# Side-chain swaps in a minibinder against a Thioalkalivibrio DUF3775 protein

An arginine flanked by two glycines marks the binding site on the target, a DUF3775 domain-containing protein from Thioalkalivibrio. The site also includes a hydrophobic patch and several acidic residues, and an 87-residue minibinder lays two helices across it. All structures and binding effects described here are computed, and none is measured.

Target sequence: MLSINLDTVLWVVRATREFHAKEEVVFPDDSPDGNDGDWAMQILADHGSDLTLQELRIGLRGLEPGQQAELLALKWLGRGDYGSSEWEEAKREALENWSPEVMDRLIATPLISEYLLEALDILGIEHEE

Starting binder: SVEELVEKAIENIERYIEYYAKLLIKDFKEAVERYLKRLGNDPEKLLEAIERAKKNQIKMFERAVKRQIDRQIKKLKRQIEELEKSQ

Backbone model:
């Protein structure tokens, strides 16, 4: 049912899990403007030289926008924004809301690896993770 | 010393749990804001989405914490083995 290759999704799972497990990656308590609206992008700004993050950005940039939107829809499905019967709606809305920043925001989501795995389970897609 | 290695592992686990707990709050708030925009006119579907998000996010938090503890225990075992080799 996915247009994106399963191996690519699992690679994203492993790489984001590695990035967010690093001891220096912590929740940014000192946002420059004092609000929590862009906490995800602050995490990336704090770690711009990290090699795992650079590899993630390069790999995800190579995906077509439709495949990037599919990853966003997987995040939403795994997080519970949509139920299993709403998968096609989630994909449609993710494509409509796609922007060049979507992959960065996805990488910055600390629980993204777990959301992606849960989404694969919901869709009945077997994996080793 | 073994005591120092264990204390460091505990500190890392505490830091990681705090990281994910703060994230859970932020992700839940973000998700509910999306639900209100999409489902604000359908209270039954709104409540269903909130309950599903609660269930999924608690499950994901438990998985992440368990994985981090397992990771720290494995690292600790390796560090103790290295320490014992140096006596």
């Amino acid at each position: 049912m996915l247009s994106i290759n399963l191996d690519t999704v699992l690679w994203v799972v492993r790489a984001t899990r590695e990035f967010h497990a690093k001891e220096e990656v912590v929740f940014p308590d000192d946002s420059p403007d004092g609000n929590d609206g862009d906490w995800a992008m602050q995490i990336l700004a704090d770690h711009g030289s990290d090699l795992t993050l650079q590899e993630l950005r390069i790999g995800l940039r190579g995906l077509e926008p439709g495949q990037q939107a599919e990853l966003l829809a997987l995040k939403w499905l795994g997080r519970g924004d949509y139920g299993s019967s709403e998968w096609e709606e989630a994909k449609r809305e993710a494509l409509e809301n796609w922007s060049p920043e979507v992959m960065d925001r996805l990488i910055a989501t600390p629980l993204i690896s777990e959301y992606l795995l849960e989404a694969l389970d919901i869709l009945g897609i077997e994996h080793e993770e | 010393s073994v005591e120092e290695l264990v204390e460091k592992a505990i500190e890392n686990i505490e830091r990681y749990i705090e990281y994910y707990a703060k994230l859970l709050i932020k992700d839940f708030k973000e998700a509910v804001e999306r639900y209100l925009k999409r489902l604000g006119n359908d209270p039954e579907k709104l409540l269903e989405a909130i309950e599903r998000a609660k269930k999924n996010q608690i499950k994901m938090f438990e998985r992440a914490v368990k994985r981090q503890i397992d990771r720290q225990i494995k690292k600790l075992k390796r560090q103790i083995e290295e320490l014992e080799k140096s006596q």

Each trial applies one or more swaps to the baseline, the best binder so far.

## The central arginine and its flanks

Trial 1 combines p.Asp27Val and p.Arg38His in helix 1 with p.Arg67Trp in helix 2. Binder Asp27 hydrogen-bonds to target Tyr115, Arg38 meets target Asp81 and Tyr82, and Arg67 pairs with target Glu114 beside the like-charged Arg17. The set is predicted to be neutral and is dropped. Val27 lies against target Arg79, His38 has no stable partner, and Trp67 covers target Arg17 and Ala21. New packing may offset lost polar bonds, but a shifted pose blurs the interpretation.

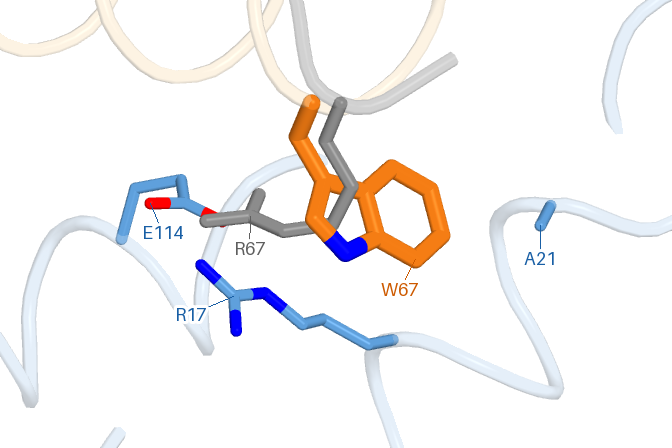
The p.Arg67Trp swap, with the old side chain gray, the new one orange, and target Arg17, Ala21 and Glu114 blue. These views use one predicted model apiece and draw its polar contacts as dashes; the description keeps to bonds found in a majority of the models.

Trial 2 pairs p.Lys26Glu in helix 1 with p.Arg71Tyr in helix 2. The lysine rests on target Phe27 and Trp39 and forms a salt bridge with Asp36, while the arginine touches target Ala21. This variant scores below the baseline. Glu26 only grazes target Trp39, and Tyr71 makes no lasting contact. Repulsion from target Asp36 is a plausible cause, though neither swap is isolated.

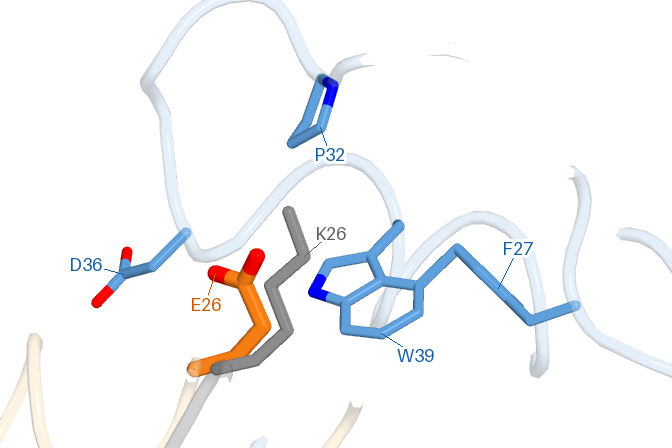
The p.Lys26Glu swap beside target Phe27, Asp36 and Trp39.

Trial 3 joins p.Tyr20Ala in helix 1 to p.Asn56Leu and p.Arg67Trp in helix 2. Binder Tyr20 covers target Pro110 and Leu111, Asn56 hydrogen-bonds to the target Gly78 backbone, and Arg67 meets target Arg17 and Glu114. The combination is predicted to be deleterious. Ala20 loses contact, Leu56 reaches target Glu118 and Ile122, and Trp67 again covers target Arg17 and Ala21. Binder Tyr19 also loses its hold on target His20, Val25 and Val26, which may contribute.

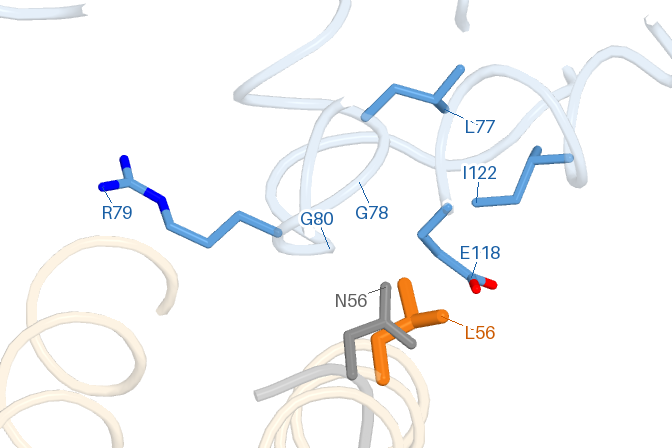
The p.Asn56Leu swap with target Gly78, Arg79, Glu118 and Ile122.

## The hydrophobic patch and its rim

Trial 4 introduces p.Leu23Gly in helix 1 and p.Arg67His in helix 2. The leucine sits against target Trp39 and Pro110, and the arginine against target Arg17 and Glu114. The pair scores far above the baseline, and both swaps are carried forward. Gly23 skims target Phe27 and Pro110, and His67 brushes target Arg17. Binder Tyr19, Leu24 and Asp27 gain packing against target His20, Leu111 and Arg79, respectively. Removing bulk may let helix 1 settle, and a largely uncharged histidine may ease repulsion, but this trial cannot separate the two.

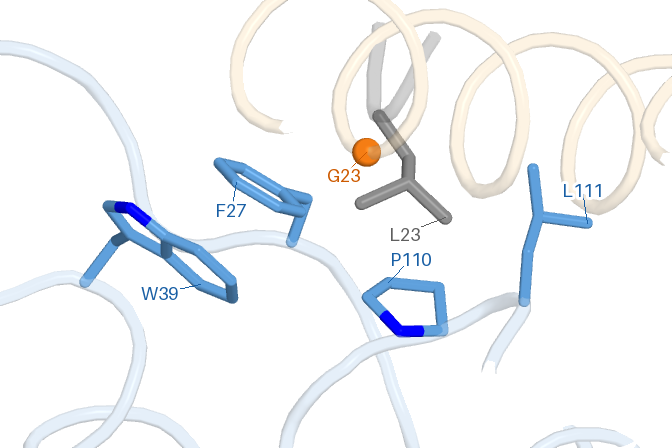
The p.Leu23Gly swap among target Phe27, Trp39, Pro110 and Leu111.

In trial 5, p.Lys8Met replaces a helix 1 lysine that scarcely reaches target Glu23. The predicted effect is neutral, so Lys8 stays. Met8 finds no stable partner, suggesting a peripheral position.

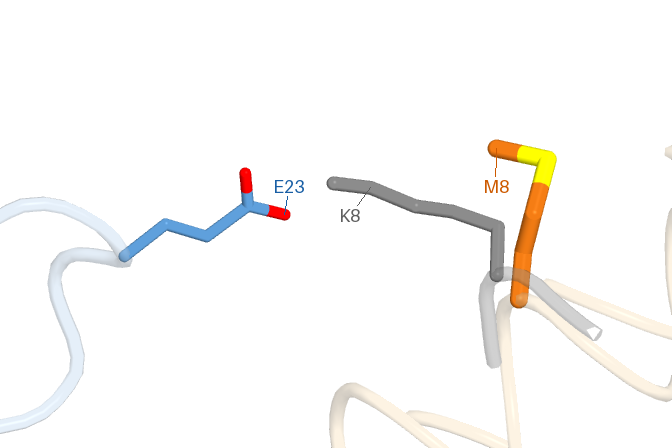
The p.Lys8Met swap and target Glu23.

## The acidic helix and its surroundings

Trial 6 tests p.Met60Ala in helix 2, where the methionine lies across target Glu114, Tyr115 and Glu118. The swap is predicted to be beneficial and joins the baseline. Ala60 still touches target Glu114 and Tyr115, while binder Lys59 gains packing against target Glu118. The long methionine probably crowds this surface.

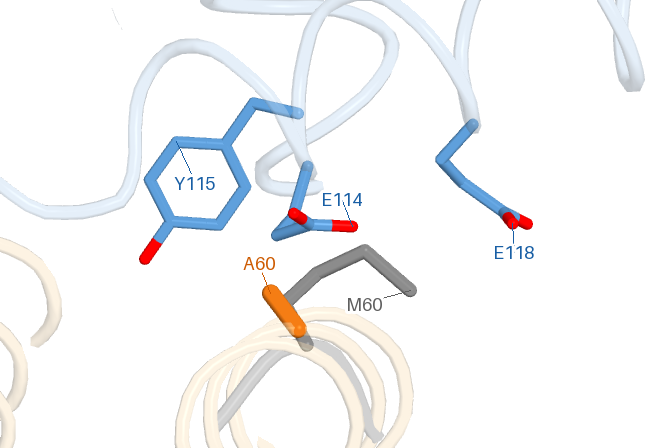
The p.Met60Ala swap facing target Glu114, Tyr115 and Glu118.

Trial 7 groups p.Tyr16Phe in helix 1 with p.Ala53Val and p.Ala60Val in helix 2. Binder Tyr16 hydrogen-bonds to the target Ala21 backbone, Ala53 grazes target Arg79 and Gly80, and Ala60 meets target Glu114 and Tyr115. The variant scores about level and is set aside. Phe16 touches target Ala21 without the hydrogen bond, Val53 rests on target Gly80, and Val60 adds target Leu111. Position 60 apparently accommodates a short branched side chain.

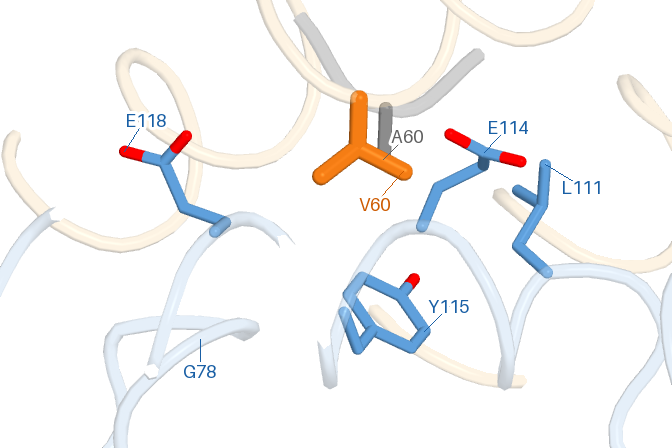
The p.Ala60Val swap near target Leu111, Glu114 and Tyr115.

Trial 8 applies p.Tyr20Ala and p.His67Phe, where the tyrosine contacts target Pro110 and Leu111 and the histidine contacts target Arg17. Together they are predicted to be neutral, and neither is kept. Ala20 hardly reaches target Leu111, and Phe67 retains the histidine's partner. The tyrosine ring seems dispensable in this background.

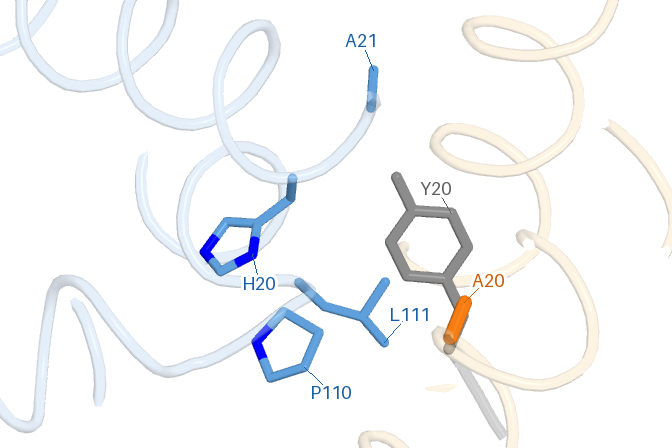
The p.Tyr20Ala swap beside target Pro110 and Leu111.

## Around target Arg79 and Tyr115

Trial 9 combines p.Leu24Tyr and p.Asp27Trp in helix 1 with p.Lys75Asn in helix 2. Binder Leu24 touches target Leu111, and binder Lys75 pairs with target Glu23. Asp27 forms a salt bridge with target Arg79 and a hydrogen bond with target Tyr115. The result scores far below the baseline. None of the new residues holds a stable target contact, so any of these losses could be responsible.

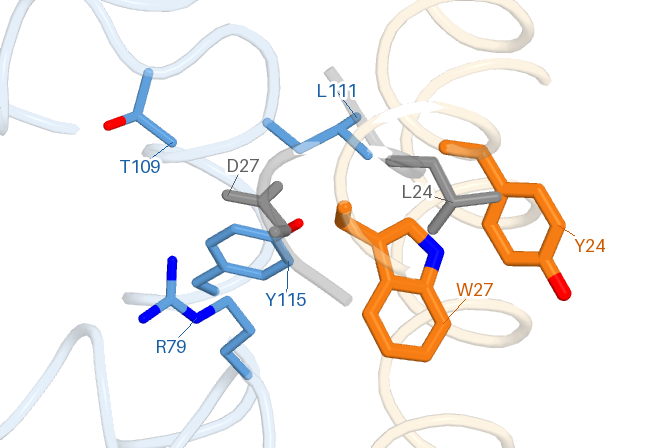
The p.Asp27Trp and p.Leu24Tyr swaps with target Arg79, Leu111 and Tyr115.

Trial 10 makes p.Asp27Trp alone, replacing the aspartate bonded to target Arg79 and Tyr115. It is predicted to be strongly deleterious. Trp27 leans on target Arg79 but makes neither polar bond, and binder Glu30 loses its own salt bridge to that arginine. A bulky, uncharged ring likely disrupts a network suited to a small carboxylate.

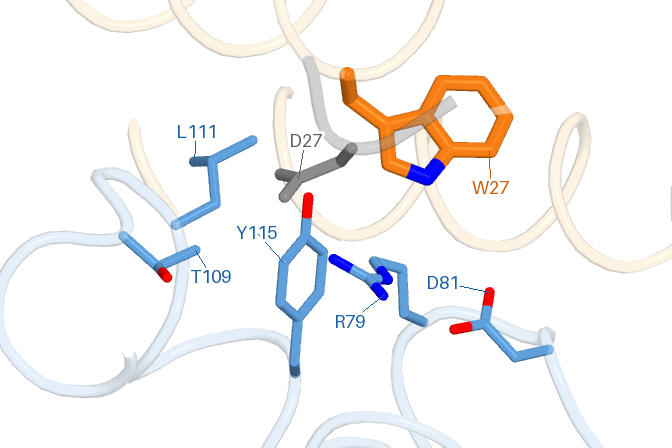
The p.Asp27Trp swap near target Arg79, Asp81 and Tyr115.

In trial 11, p.Asn56Leu alters the residue that hydrogen-bonds to the target Gly78 backbone and touches target Arg79 and Gly80. The variant roughly ties with the baseline, which stands. Leu56 contacts target Arg79 and Glu118, perhaps compensating for the missing bond.

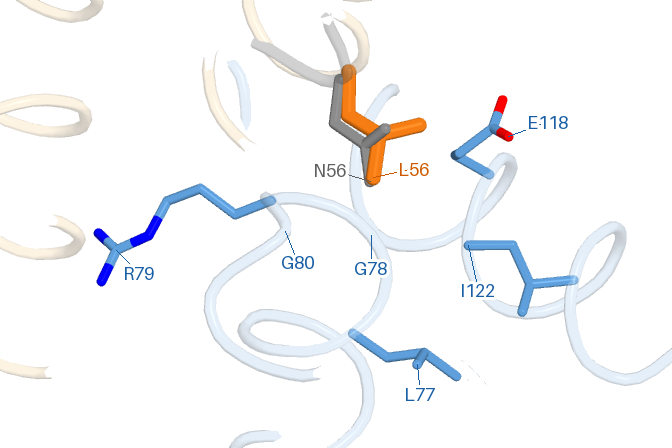
The p.Asn56Leu swap beside target Gly78, Arg79, Gly80 and Glu118.

Trial 12 tests p.Arg63Asn in helix 2, where the arginine touches target Glu114 and pairs with target Glu118. The change is predicted to be neutral and is not retained. Asn63 keeps only the Glu114 contact. The salt bridge may add little, or a new one between binder Lys29 and target Asp36 may compensate.

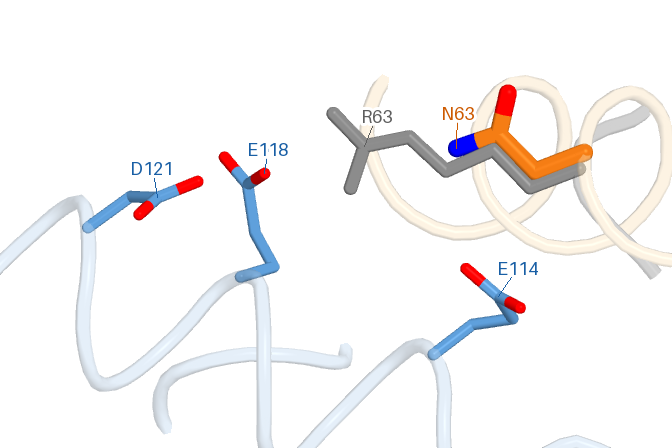
The p.Arg63Asn swap facing target Glu114, Glu118 and Asp121.

Trial 13 couples p.Ala31Lys in helix 1 with p.Asn56Gln. The alanine lightly touches target Arg79 and Asp81, and the asparagine bonds to target Gly78. This pair scores below the baseline. Lys31 lies against target Asp81, and Gln56 hydrogen-bonds to the backbone of target Leu77 and Gly78. Binder Arg34 loses packing against target Asp81 and Tyr82, which suggests crowding, although either swap could be at fault.

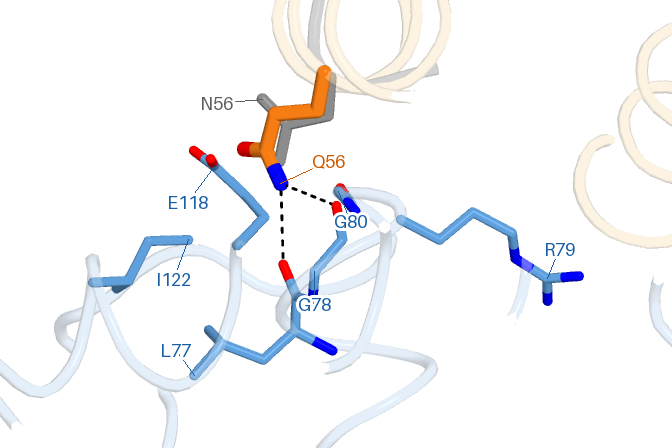
The p.Asn56Gln swap with target Leu77, Gly78 and Arg79.

## From target Trp39 to Arg17 and Leu111

Trial 14 applies p.Gly23Leu where the glycine just reaches target Trp39 and Pro110. The variant scores far below the baseline. Leu23 presses against target Phe27, Trp39 and Pro110, while binder Leu24 loses target Leu111. Despite its added contacts, the leucine probably props helix 1 away from the surface. This isolated reversal supports a major role for glycine in trial 4.

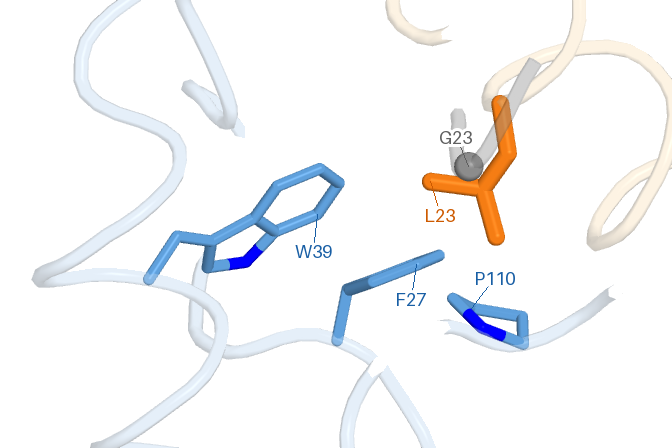
The p.Gly23Leu swap among target Phe27, Trp39 and Pro110.

In trial 15, p.His67Tyr changes the ring resting on target Arg17. The swap is predicted to be neutral, so histidine remains. Tyr67 makes the same contact, suggesting that several kinds of ring serve here.

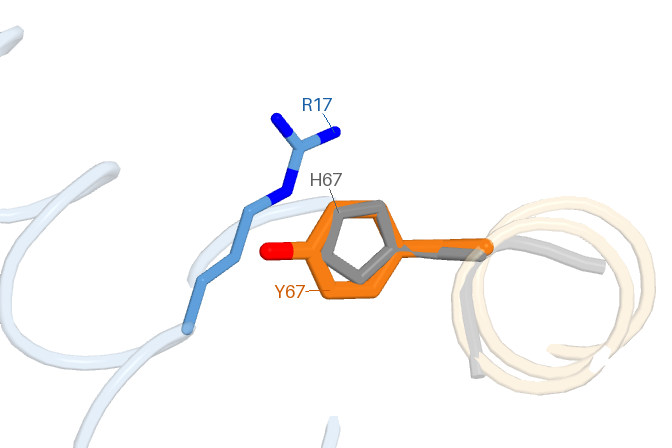
The p.His67Tyr swap and target Arg17.

Trial 16 combines p.Tyr20Val and p.Tyr35Ile in helix 1 with p.Phe61Leu in helix 2. Binder Tyr20 covers target Pro110 and Leu111, Tyr35 bonds to the target Gly80 backbone and touches Asp81, and Phe61 grazes target Leu111. The set scores above the baseline and is adopted. Val20 keeps target Leu111, Ile35 keeps target Asp81, and Leu61 remains marginal. Smaller side chains may improve the fit, as binder Lys26, Ala31 and Arg52 gain contacts, but no single swap can be credited.

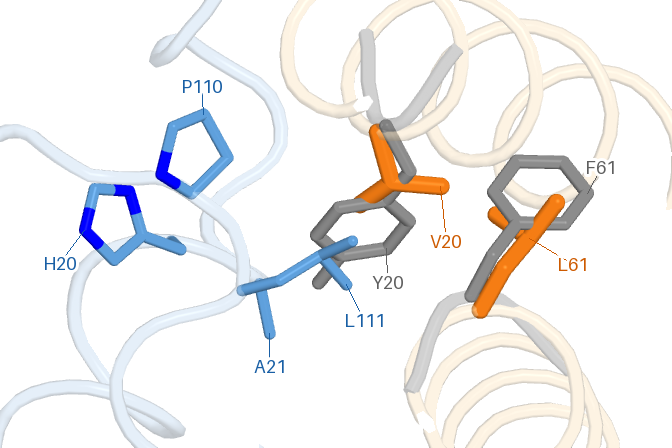
The p.Tyr20Val and p.Phe61Leu swaps near target Pro110 and Leu111.

## The whole interface

The best design carries p.Tyr20Val, p.Leu23Gly, p.Tyr35Ile, p.Met60Ala, p.Phe61Leu and p.Arg67His. It scores far above the start, and its interface is predicted with confidence.

Best binder: SVEELVEKAIENIERYIEYVAKGLIKDFKEAVERILKRLGNDPEKLLEAIERAKKNQIKALERAVKHQIDRQIKKLKRQIEELEKSQ

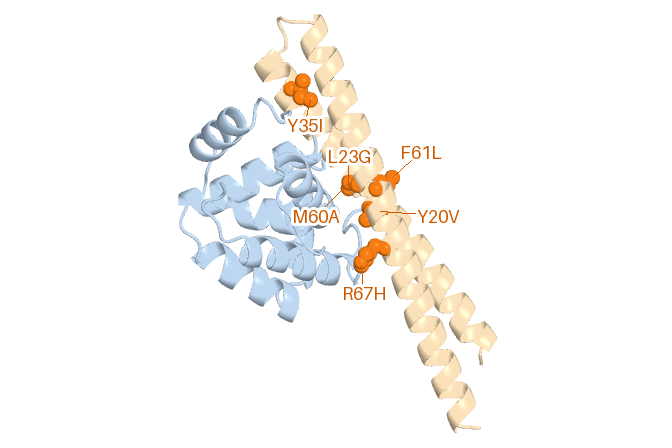
The whole complex, with the target pale blue, the binder pale orange, and side chains that differ from the start as orange spheres.

The predictions most clearly favor glycine at binder position 23, over the target's hydrophobic patch, and aspartate at 27, bonded to target Arg79 and Tyr115. They also favor a small side chain at 60 and, as a group, aliphatic residues at 20, 35 and 61. In the model, binder Tyr19 and Leu24 supply hydrophobic packing, Glu30 pairs with target Arg79, and Lys26, Arg34, Arg38, Arg52 and Lys59 meet target carboxylates, though none is tested alone. Binder positions 8, 56, 63 and 67 tolerate the single swaps tried. The predictions argue against bulk at 23, a large uncharged ring at 27, a long side chain at 60 and, less certainly, an acid at 26 or lysine at 31.